The target is the large ribosomal subunit protein mL67 from Eremothecium gossypii. The site combined helices and neighboring loops, with exposed nonpolar side chains among many basic ones.

Target sequence: MSKTVGASRFRPAGWLQRAGYAPQVFVFRNLESGQVIYSQLPTFTERQINKNFYRPNWENRKPSTRPDIWKCMAVVDLASHEESVRLYQNLCRLRYLREVPQRKAAEQLRKRNEFGHIWYSAQYRPTYTQEAVADLRECLLRARGGATVHWEDPWRMGDRAKHWAALPAVQHQFLPRMANVAREESAILKQLGERAKRAFAAPAPPAPAPQSL

Starting minibinder, 89 residues: MDNYSEKVIKSAIEQILIDLKEIIEEVESEGDELLITIGRRMYNLVDEIYKAKDFSQDAFNESFTMLLKLEELIDSKDEDQAEEVLAKV

Backbone model:
């Protein structure tokens, strides 16, 4: 009997708004394996990790669920909760395609070490994070109202001219530098969420409408 | 957004049907008749897509979205949201 499904929760736009979350999507990476998860919230759970990696993998390549070895790789601000939900859905959909019908093709594109494991070398851009960034770029081509990506490191963004020039509505920023990663990351994500909520919730100045006499 | 072949899309839809069936079995153990009805209708809609050989990217997107929505309904137990979904499936 398979384990209970439903480990990865999908939240609709109304729920996110009522719960007081900003219209954001979060990208976390595993510091050991380079594997990536997406979250609609500035946190994640062991259940989310287990759900994302429950498919049979090569020799138990499910990443550790320890929260201290997952780091926020990027935060994406969207123009509305509908857009953040759409981005999350699309990222999850592309991951599903890579894990199921395109697993063989995806594995052929991944670098492997001499033991057959996915290569997580001293390189700053492990294969899994490259896949996630490529999927993010693909999704953002269709983001309505623009987006802002807050990267942990310029290496995650990659070559801006090569990869991002076609997406001028996407702004790029960087997460604040962290002296103490574990504690400071939570505070930084909270601050980003509060800032994004104020921008989303603030009434836009009324656009000049055609005035009638 | 995607230029996946029909073979790839067909395989993805096949797996969505398997995943929906597994979720429906879990919901049946709880006895929530509303969620059981919704899940079975979602399965039938995706099955109709499959039997019609509609292996387009739009068909896959729609099918995958049903899977995500069913998981949310199970987790939230929001009866109003479930009734809205039932009206659409």
């Amino acid at each position: 009997m398979s384990k209970t499904v439903g480990a990865s929760r999908f939240r609709p736009a109304g729920w996110l708004q009522r719960a007081g979350y900003a219209p954001q999507v979060f990208v976390f990476r595993n510091l050991e394996s380079g594997q990536v998860i997406y979250s609609q919230l500035p946190t994640f759970t062991e259940r989310q990790i287990n759900k994302n990696f429950y498919r049979p993998n090569w020799e138990n390549r499910k990443p550790s669920t320890r929260p201290d070895i997952w780091k926020c790789m990027a935060v994406v601000d969207l123009a509305s909760h509908e857009e953040s939900v759409r981005l999350y859905q699309n990222l999850c959909r592309l991951r599903y395609l890579r894990e199921v019908p395109q697993r063989k093709a995806a594995e052929q594109l991944r670098k492997r070490n001499e033991f057959g494991h996915i290569w997580y070398s001293a390189q700053y851009r492990p294969t899994y994070t490259q896949e996630a960034v490529a999927d993010l770029r693909e999704c953002l081509l269709r983001a309505r109202g623009g987006a802002t990506v807050h990267w942990e490191d310029p290496w995650r963004m990659g070559d801006r001219a090569k990869h991002w020039a076609a997406l001028p509505a996407v702004q790029h920023q960087f997460l604040p530098r962290m002296a103490n990663v574990a504690r400071e990351e939570s505070a930084i994500l909270k601050q980003l969420g509060e800032r994004a909520k104020r921008a989303f919730a603030a009434p836009a100045p009324p656009a000049p409408a055609p005035q009638s006499l | 957004m995607d230029n996946y072949s029909e073979k790839v899309i067909k395989s993805a839809i096949e797996q969505i049907l398997i995943d929906l069936k597994e979720i429906i079995e879990e919901v049946e153990s709880e006895g929530d008749e509303l969620l059981i009805t919704i899940g079975r209708r979602m399965y039938n809609l995706v099955d109709e897509i499959y039997k019609a050989k509609d292996f387009s990217q739009d068909a896959f997107n729609e099918s995958f979205t049903m899977l995500l929505k069913l998981e949310e309904l199970i987790d939230s137990k929001d009866e109003d949201q479930a009734e809205e979904v039932l009206a659409k499936v």

All structures and effects on binding described here were computed, not measured in a laboratory.

At the start, Phe60 and Phe64 on binder helix 3 lay against target Arg93 and Tyr96. Binder helix 1 ran past target Tyr96, Val100 and Pro101, while the binder's N-terminal loop covered target Leu94 and Leu97.

## Step 1: positions 76 and 88

Ser76 to Thr in helix 3, with Lys88 to Leu in helix 4, was predicted to be neutral. Unlike the serine, Thr76 rested against target Arg9 and Arg11, while position 88 made no lasting contact either way. The starting design remained the running best.

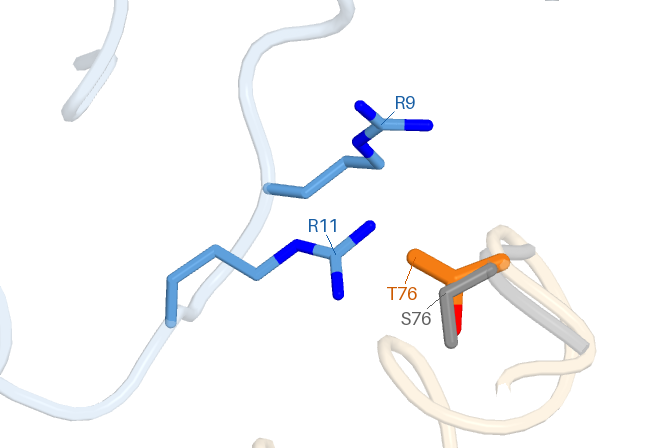
Ser76 to Thr, with the old binder overlaid on the new pose, the old side chain gray, the new one orange, and target Arg9 and Arg11 blue. Each close-up shows one of several predicted models, with close polar atoms joined by dashes; the description keeps to bonds found in a majority of the models.

## Step 2: positions 11 and 88

Ser11 to Ile in helix 1, paired with Lys88 to Leu, came out far ahead in the prediction, and both were kept. Ile11 sat on target Pro101 as the serine had, but a larger nonpolar side chain plausibly covered the proline ring better. Leu88 again had no steady partner, making Ile11 the likelier contributor, although it was never tested alone.

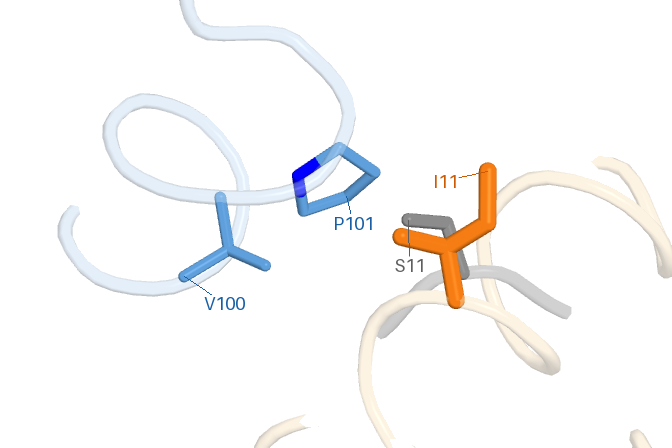
Ser11 to Ile beside target Val100 and Pro101.

## Step 3: positions 23 and 76

Together, Ile23 to Asp in helix 1 and Ser76 to Thr were predicted to stabilize the complex, giving a new running best. Ile23 had made no lasting contact, whereas Asp23 formed salt bridges with target Arg47 and Lys51, a natural match for a carboxylate. Position 76 only grazed the target before and after.

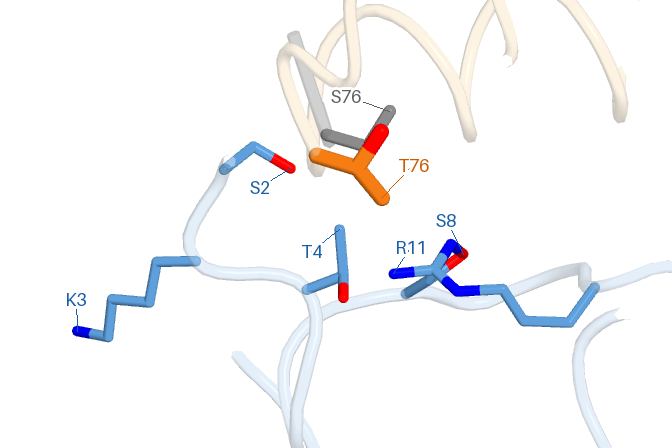
Ser76 to Thr near the target's N-terminal stretch, including Ser8 and Arg11.

## Step 4: position 4

Tyr4 to Leu, in the binder's N-terminal loop, was predicted to be deleterious and was dropped. Tyrosine had spanned target Leu97 and Gln102. Leucine reached only Leu97 and the binder shifted, suggesting that the ring's reach mattered beyond simple hydrophobicity.

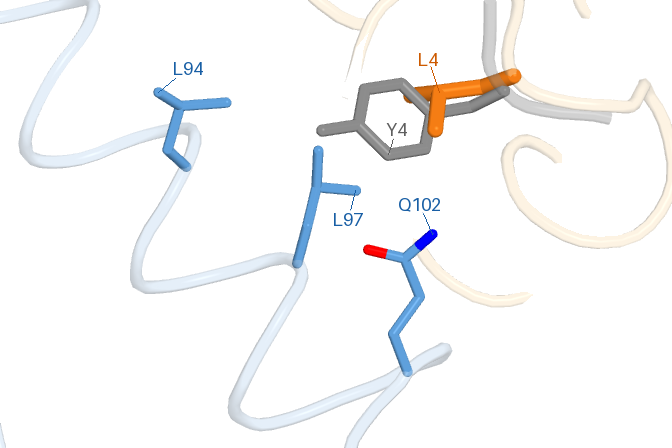
Tyr4 to Leu with target Leu94, Leu97 and Gln102.

## Step 5: position 76

Reverting Thr76 to Ser made no clear difference in the prediction, so the running best kept threonine. Serine gave up only glancing contacts with target Ser8 and Arg11. Because this variant still carried Asp23, it pointed to the aspartate as the source of the gain in step 3.

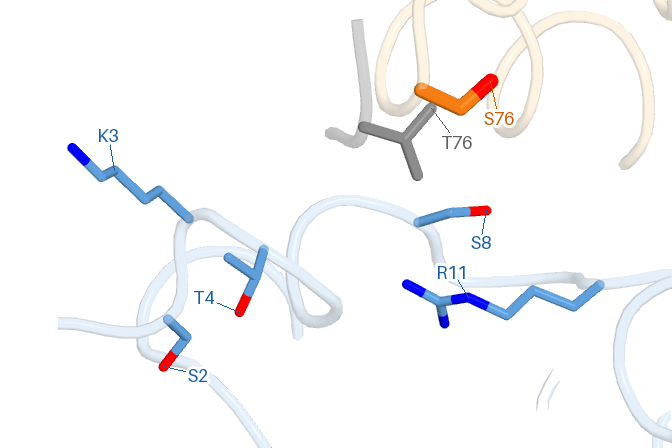
Thr76 to Ser near target Ser8 and Arg11.

## Step 6: positions 45 and 76

Leu45 to Lys in helix 2, combined with Thr76 to Ser, was predicted to be probably deleterious, and neither was kept. Ser76 now hydrogen-bonded to target Arg11, while neither residue at position 45 engaged the target. Serine alone had been neutral, so suspicion fell on the lysine. It may have disturbed the binder's own packing, but its contacts offered no explanation.

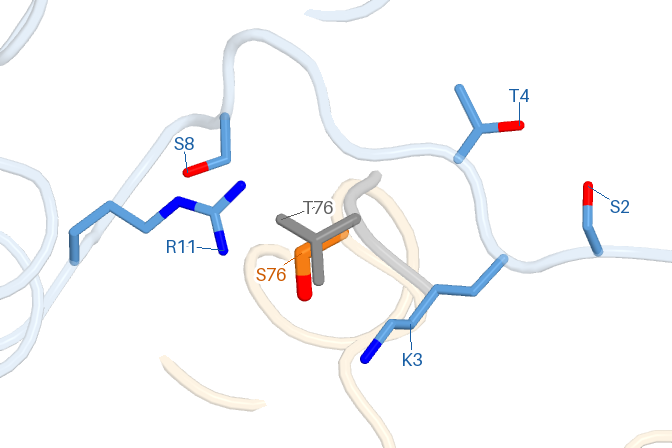
Thr76 to Ser with the target's N-terminal residues, including Ser8 and Arg11.

## Step 7: positions 2 and 65

Asp2 to Lys in the N-terminal loop and Thr65 to Asp in helix 3 came out ahead in the prediction and were carried forward. Thr65 had hydrogen-bonded to target Arg93; Asp65 made a salt bridge there and also packed against and hydrogen-bonded to target Gln89. Lys2 brushed target Glu138, whereas Asp2 had lacked a steady partner in the running best. Both mutations complemented nearby charges, so the credit could not be divided.

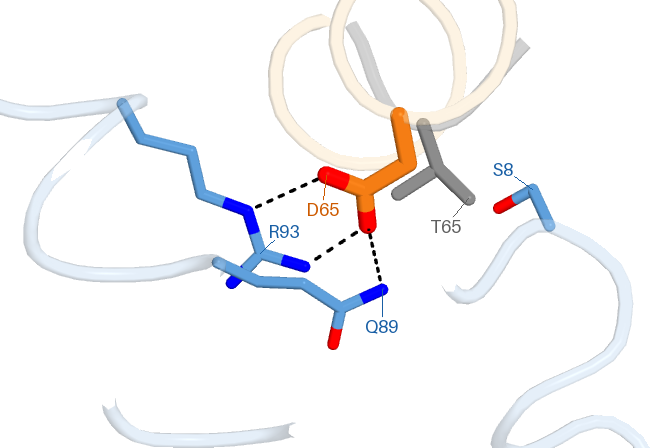
Thr65 to Asp with target Ser8, Gln89 and Arg93.

## Step 8: positions 60 and 71

Phe60 to Val and Glu71 to Trp, both in helix 3, were predicted to destabilize the complex severely and were discarded. Phe60 had covered target Arg93, Tyr96 and Leu97, but valine scarcely reached Leu97. Trp71 lay against target Arg47 and Lys51, without the backbone hydrogen bond that had linked Glu71 to Arg47, and the binder moved. Losing the aromatic cover, removing an acid beside basic residues, or both could have been responsible.

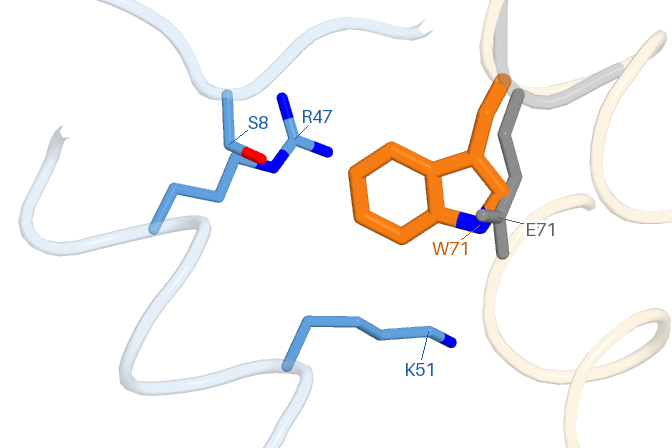
Glu71 to Trp near target Arg47 and Lys51, with the old binder overlaid on the new pose.

## Step 9: positions 65 and 68

With Asp65 to Ser and Leu68 to Glu in helix 3, the design came out behind in the prediction and was set aside. Ser65 made a hydrogen bond to target Arg93 in place of the salt bridge and lost target Gln89. Leu68 had touched target Phe10, Tyr88 and Cys92, of which glutamate retained only Phe10. A charge probably suited that largely nonpolar patch poorly, though either mutation could have contributed.

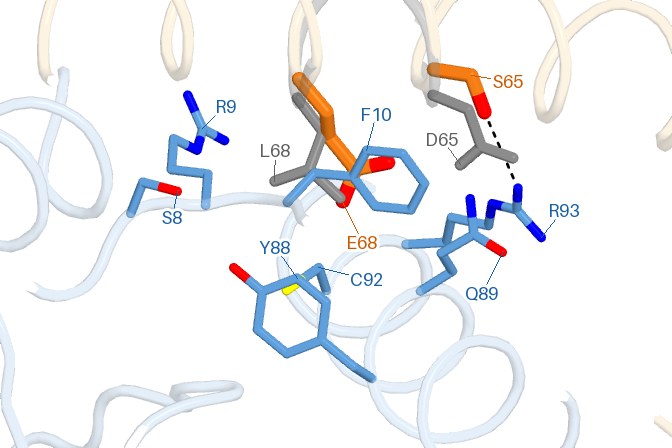
Leu68 to Glu and Asp65 to Ser facing target Phe10, Tyr88, Gln89, Cys92 and Arg93.

## Step 10: position 69

Lys69 to Val in helix 3 was predicted to be slightly beneficial and joined the running best. The side chain's contact moved from target Phe10 to Arg9. Removing a positive charge beside this arginine-rich loop may have accounted for the small gain.

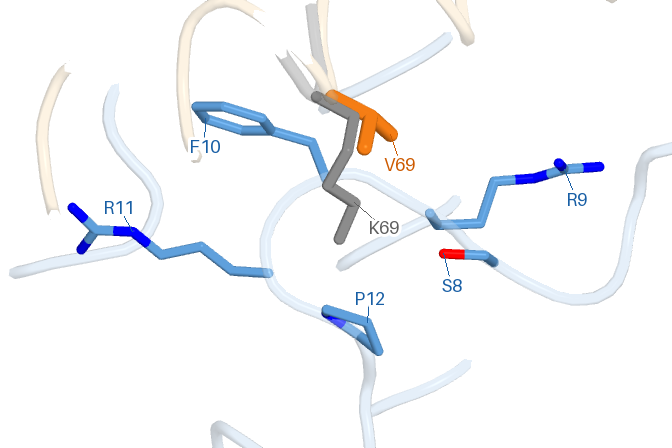
Lys69 to Val beside the target loop from Ser8 to Pro12.

## Step 11: positions 74 and 81

The prediction was neutral for Ile74 to Gln in helix 3 with Gln81 to Val in helix 4, so neither was adopted. Position 74 traded packing against target Arg47 for a hydrogen bond to it, and position 81 left target Pro12 to skim Trp15. The binder shifted, and its Asp23 and Glu26 lost their salt bridges to Arg47, perhaps offset by new packing on target Tyr54.

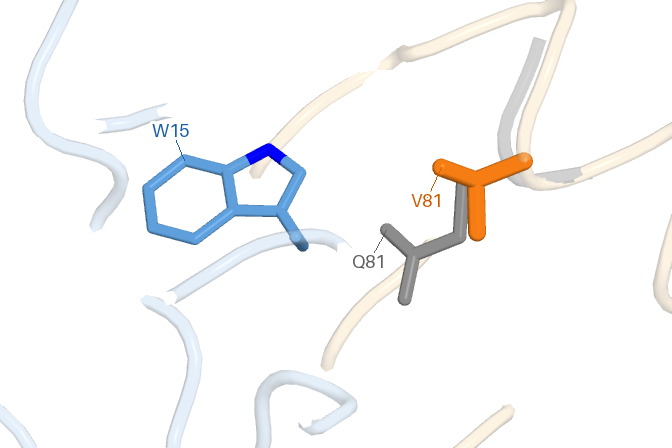
Gln81 to Val near target Trp15, with the old binder overlaid on the new pose.

## Step 12: position 87

Ala87 to Ser in helix 4 came out slightly ahead in the prediction and was retained. Neither residue had a steady target contact, so any effect was presumably indirect. Elsewhere, binder Met66 and Leu88 settled against target Phe10 as binder Glu72 left it, and binder Asp75 exchanged its contacts with target Thr45 for a salt bridge to Arg47.

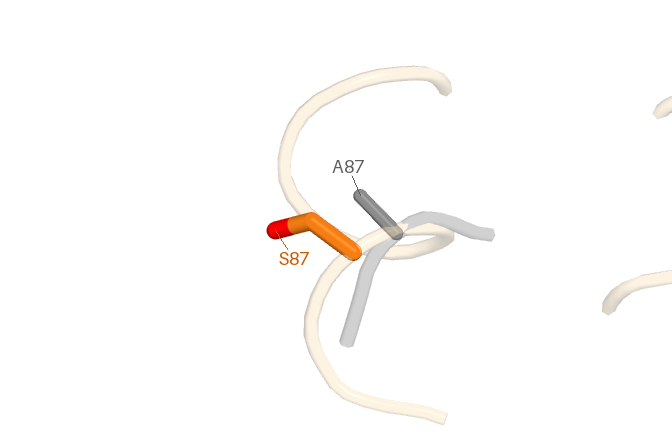
Ala87 to Ser, with no target residue close enough to draw.

## Step 13: positions 63 and 81

Ser63 to Ala in helix 3, together with Gln81 to Lys, came out level in the prediction, leaving the running best unchanged. Position 63 had no regular target partner in either form. Lys81 kept the glutamine's contact with target Trp15 but lost Pro12, with no evident net cost.

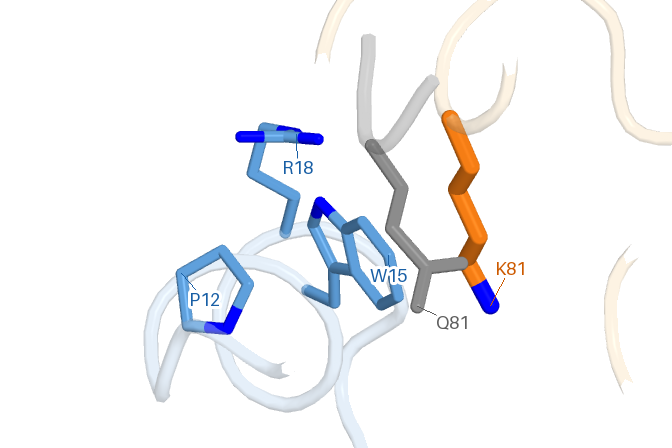
Gln81 to Lys with target Pro12, Trp15 and Arg18.

## Step 14: position 61

Asn61 to Asp in helix 3 was predicted to be neutral and was not kept. Aspartate preserved the packing against target Arg93 and added a salt bridge. That arginine already had binder Asp65 as a partner, so another acid may have had little to offer. Binder Asp75 also lost its bridge to target Arg47.

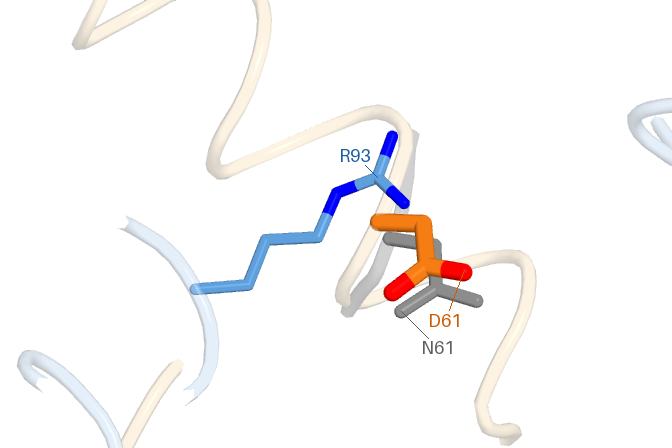
Asn61 to Asp beside target Arg93.

## Step 15: position 4

Changing Tyr4 to Gln was predicted to destabilize the complex, so tyrosine stayed. Glutamine still touched target Leu97 and hydrogen-bonded to Gln102 instead of packing against it, but the binder shifted, as it had with leucine. Neither a nonpolar nor a polar replacement matched tyrosine, suggesting that its broad ring helped seat this loop.

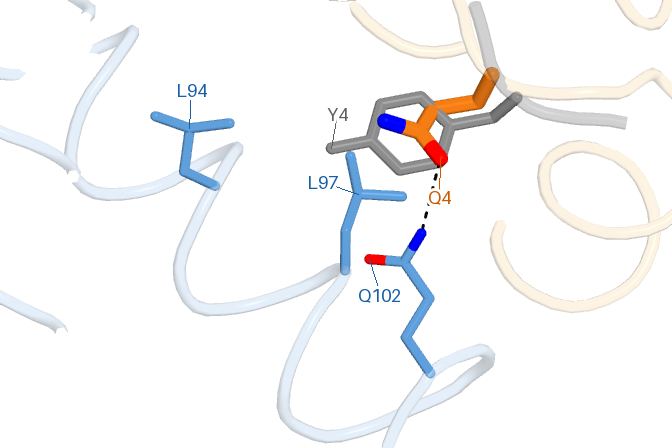
Tyr4 to Gln with target Leu94, Leu97 and Gln102.

## The overall best and what the predictions favored

The design from step 12 was the overall best, far ahead of the start in the prediction. It carried Asp2 to Lys, Ser11 to Ile, Ile23 to Asp, Thr65 to Asp, Lys69 to Val, Ser76 to Thr, Ala87 to Ser and Lys88 to Leu, and its interface was modelled with confidence.

Final sequence: MKNYSEKVIKIAIEQILIDLKEDIEEVESEGDELLITIGRRMYNLVDEIYKAKDFSQDAFNESFDMLLVLEELIDTKDEDQAEEVLSLV

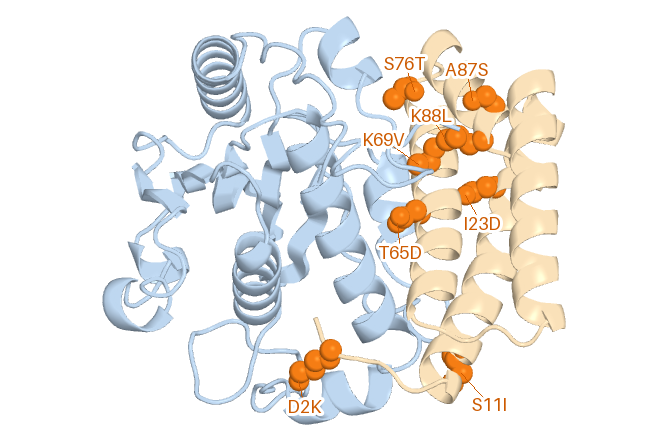
The whole final complex, with the target pale blue, the binder pale orange and side chains that differ from the start as orange spheres.

The predictions favored a nonpolar center on the binder: aromatic Phe60 and Phe64 over target Arg93 and Tyr96, Leu68 against target Tyr88 and Cys92, and Tyr4 across target Leu97 and Gln102. The largest gain came with Ile11, on target Pro101, together with Leu88, which eventually reached target Phe10.

Around that center, they favored acids facing the target's basic residues, notably binder Asp23 at Arg47 and Lys51 and binder Asp65, introduced alongside Lys2, at Arg93. Uncharged valine was slightly preferred to lysine at binder position 69, while the mutations tried at 61, 63, 74, 76 and 81 appeared to matter little.

They argued against replacing the ring of Tyr4, and probably against lysine at binder position 45. On the evidence of paired mutations, they also disfavored shrinking Phe60 while swapping Glu71 for a bulky aromatic, and putting a charge at position 68 while removing the acid at 65.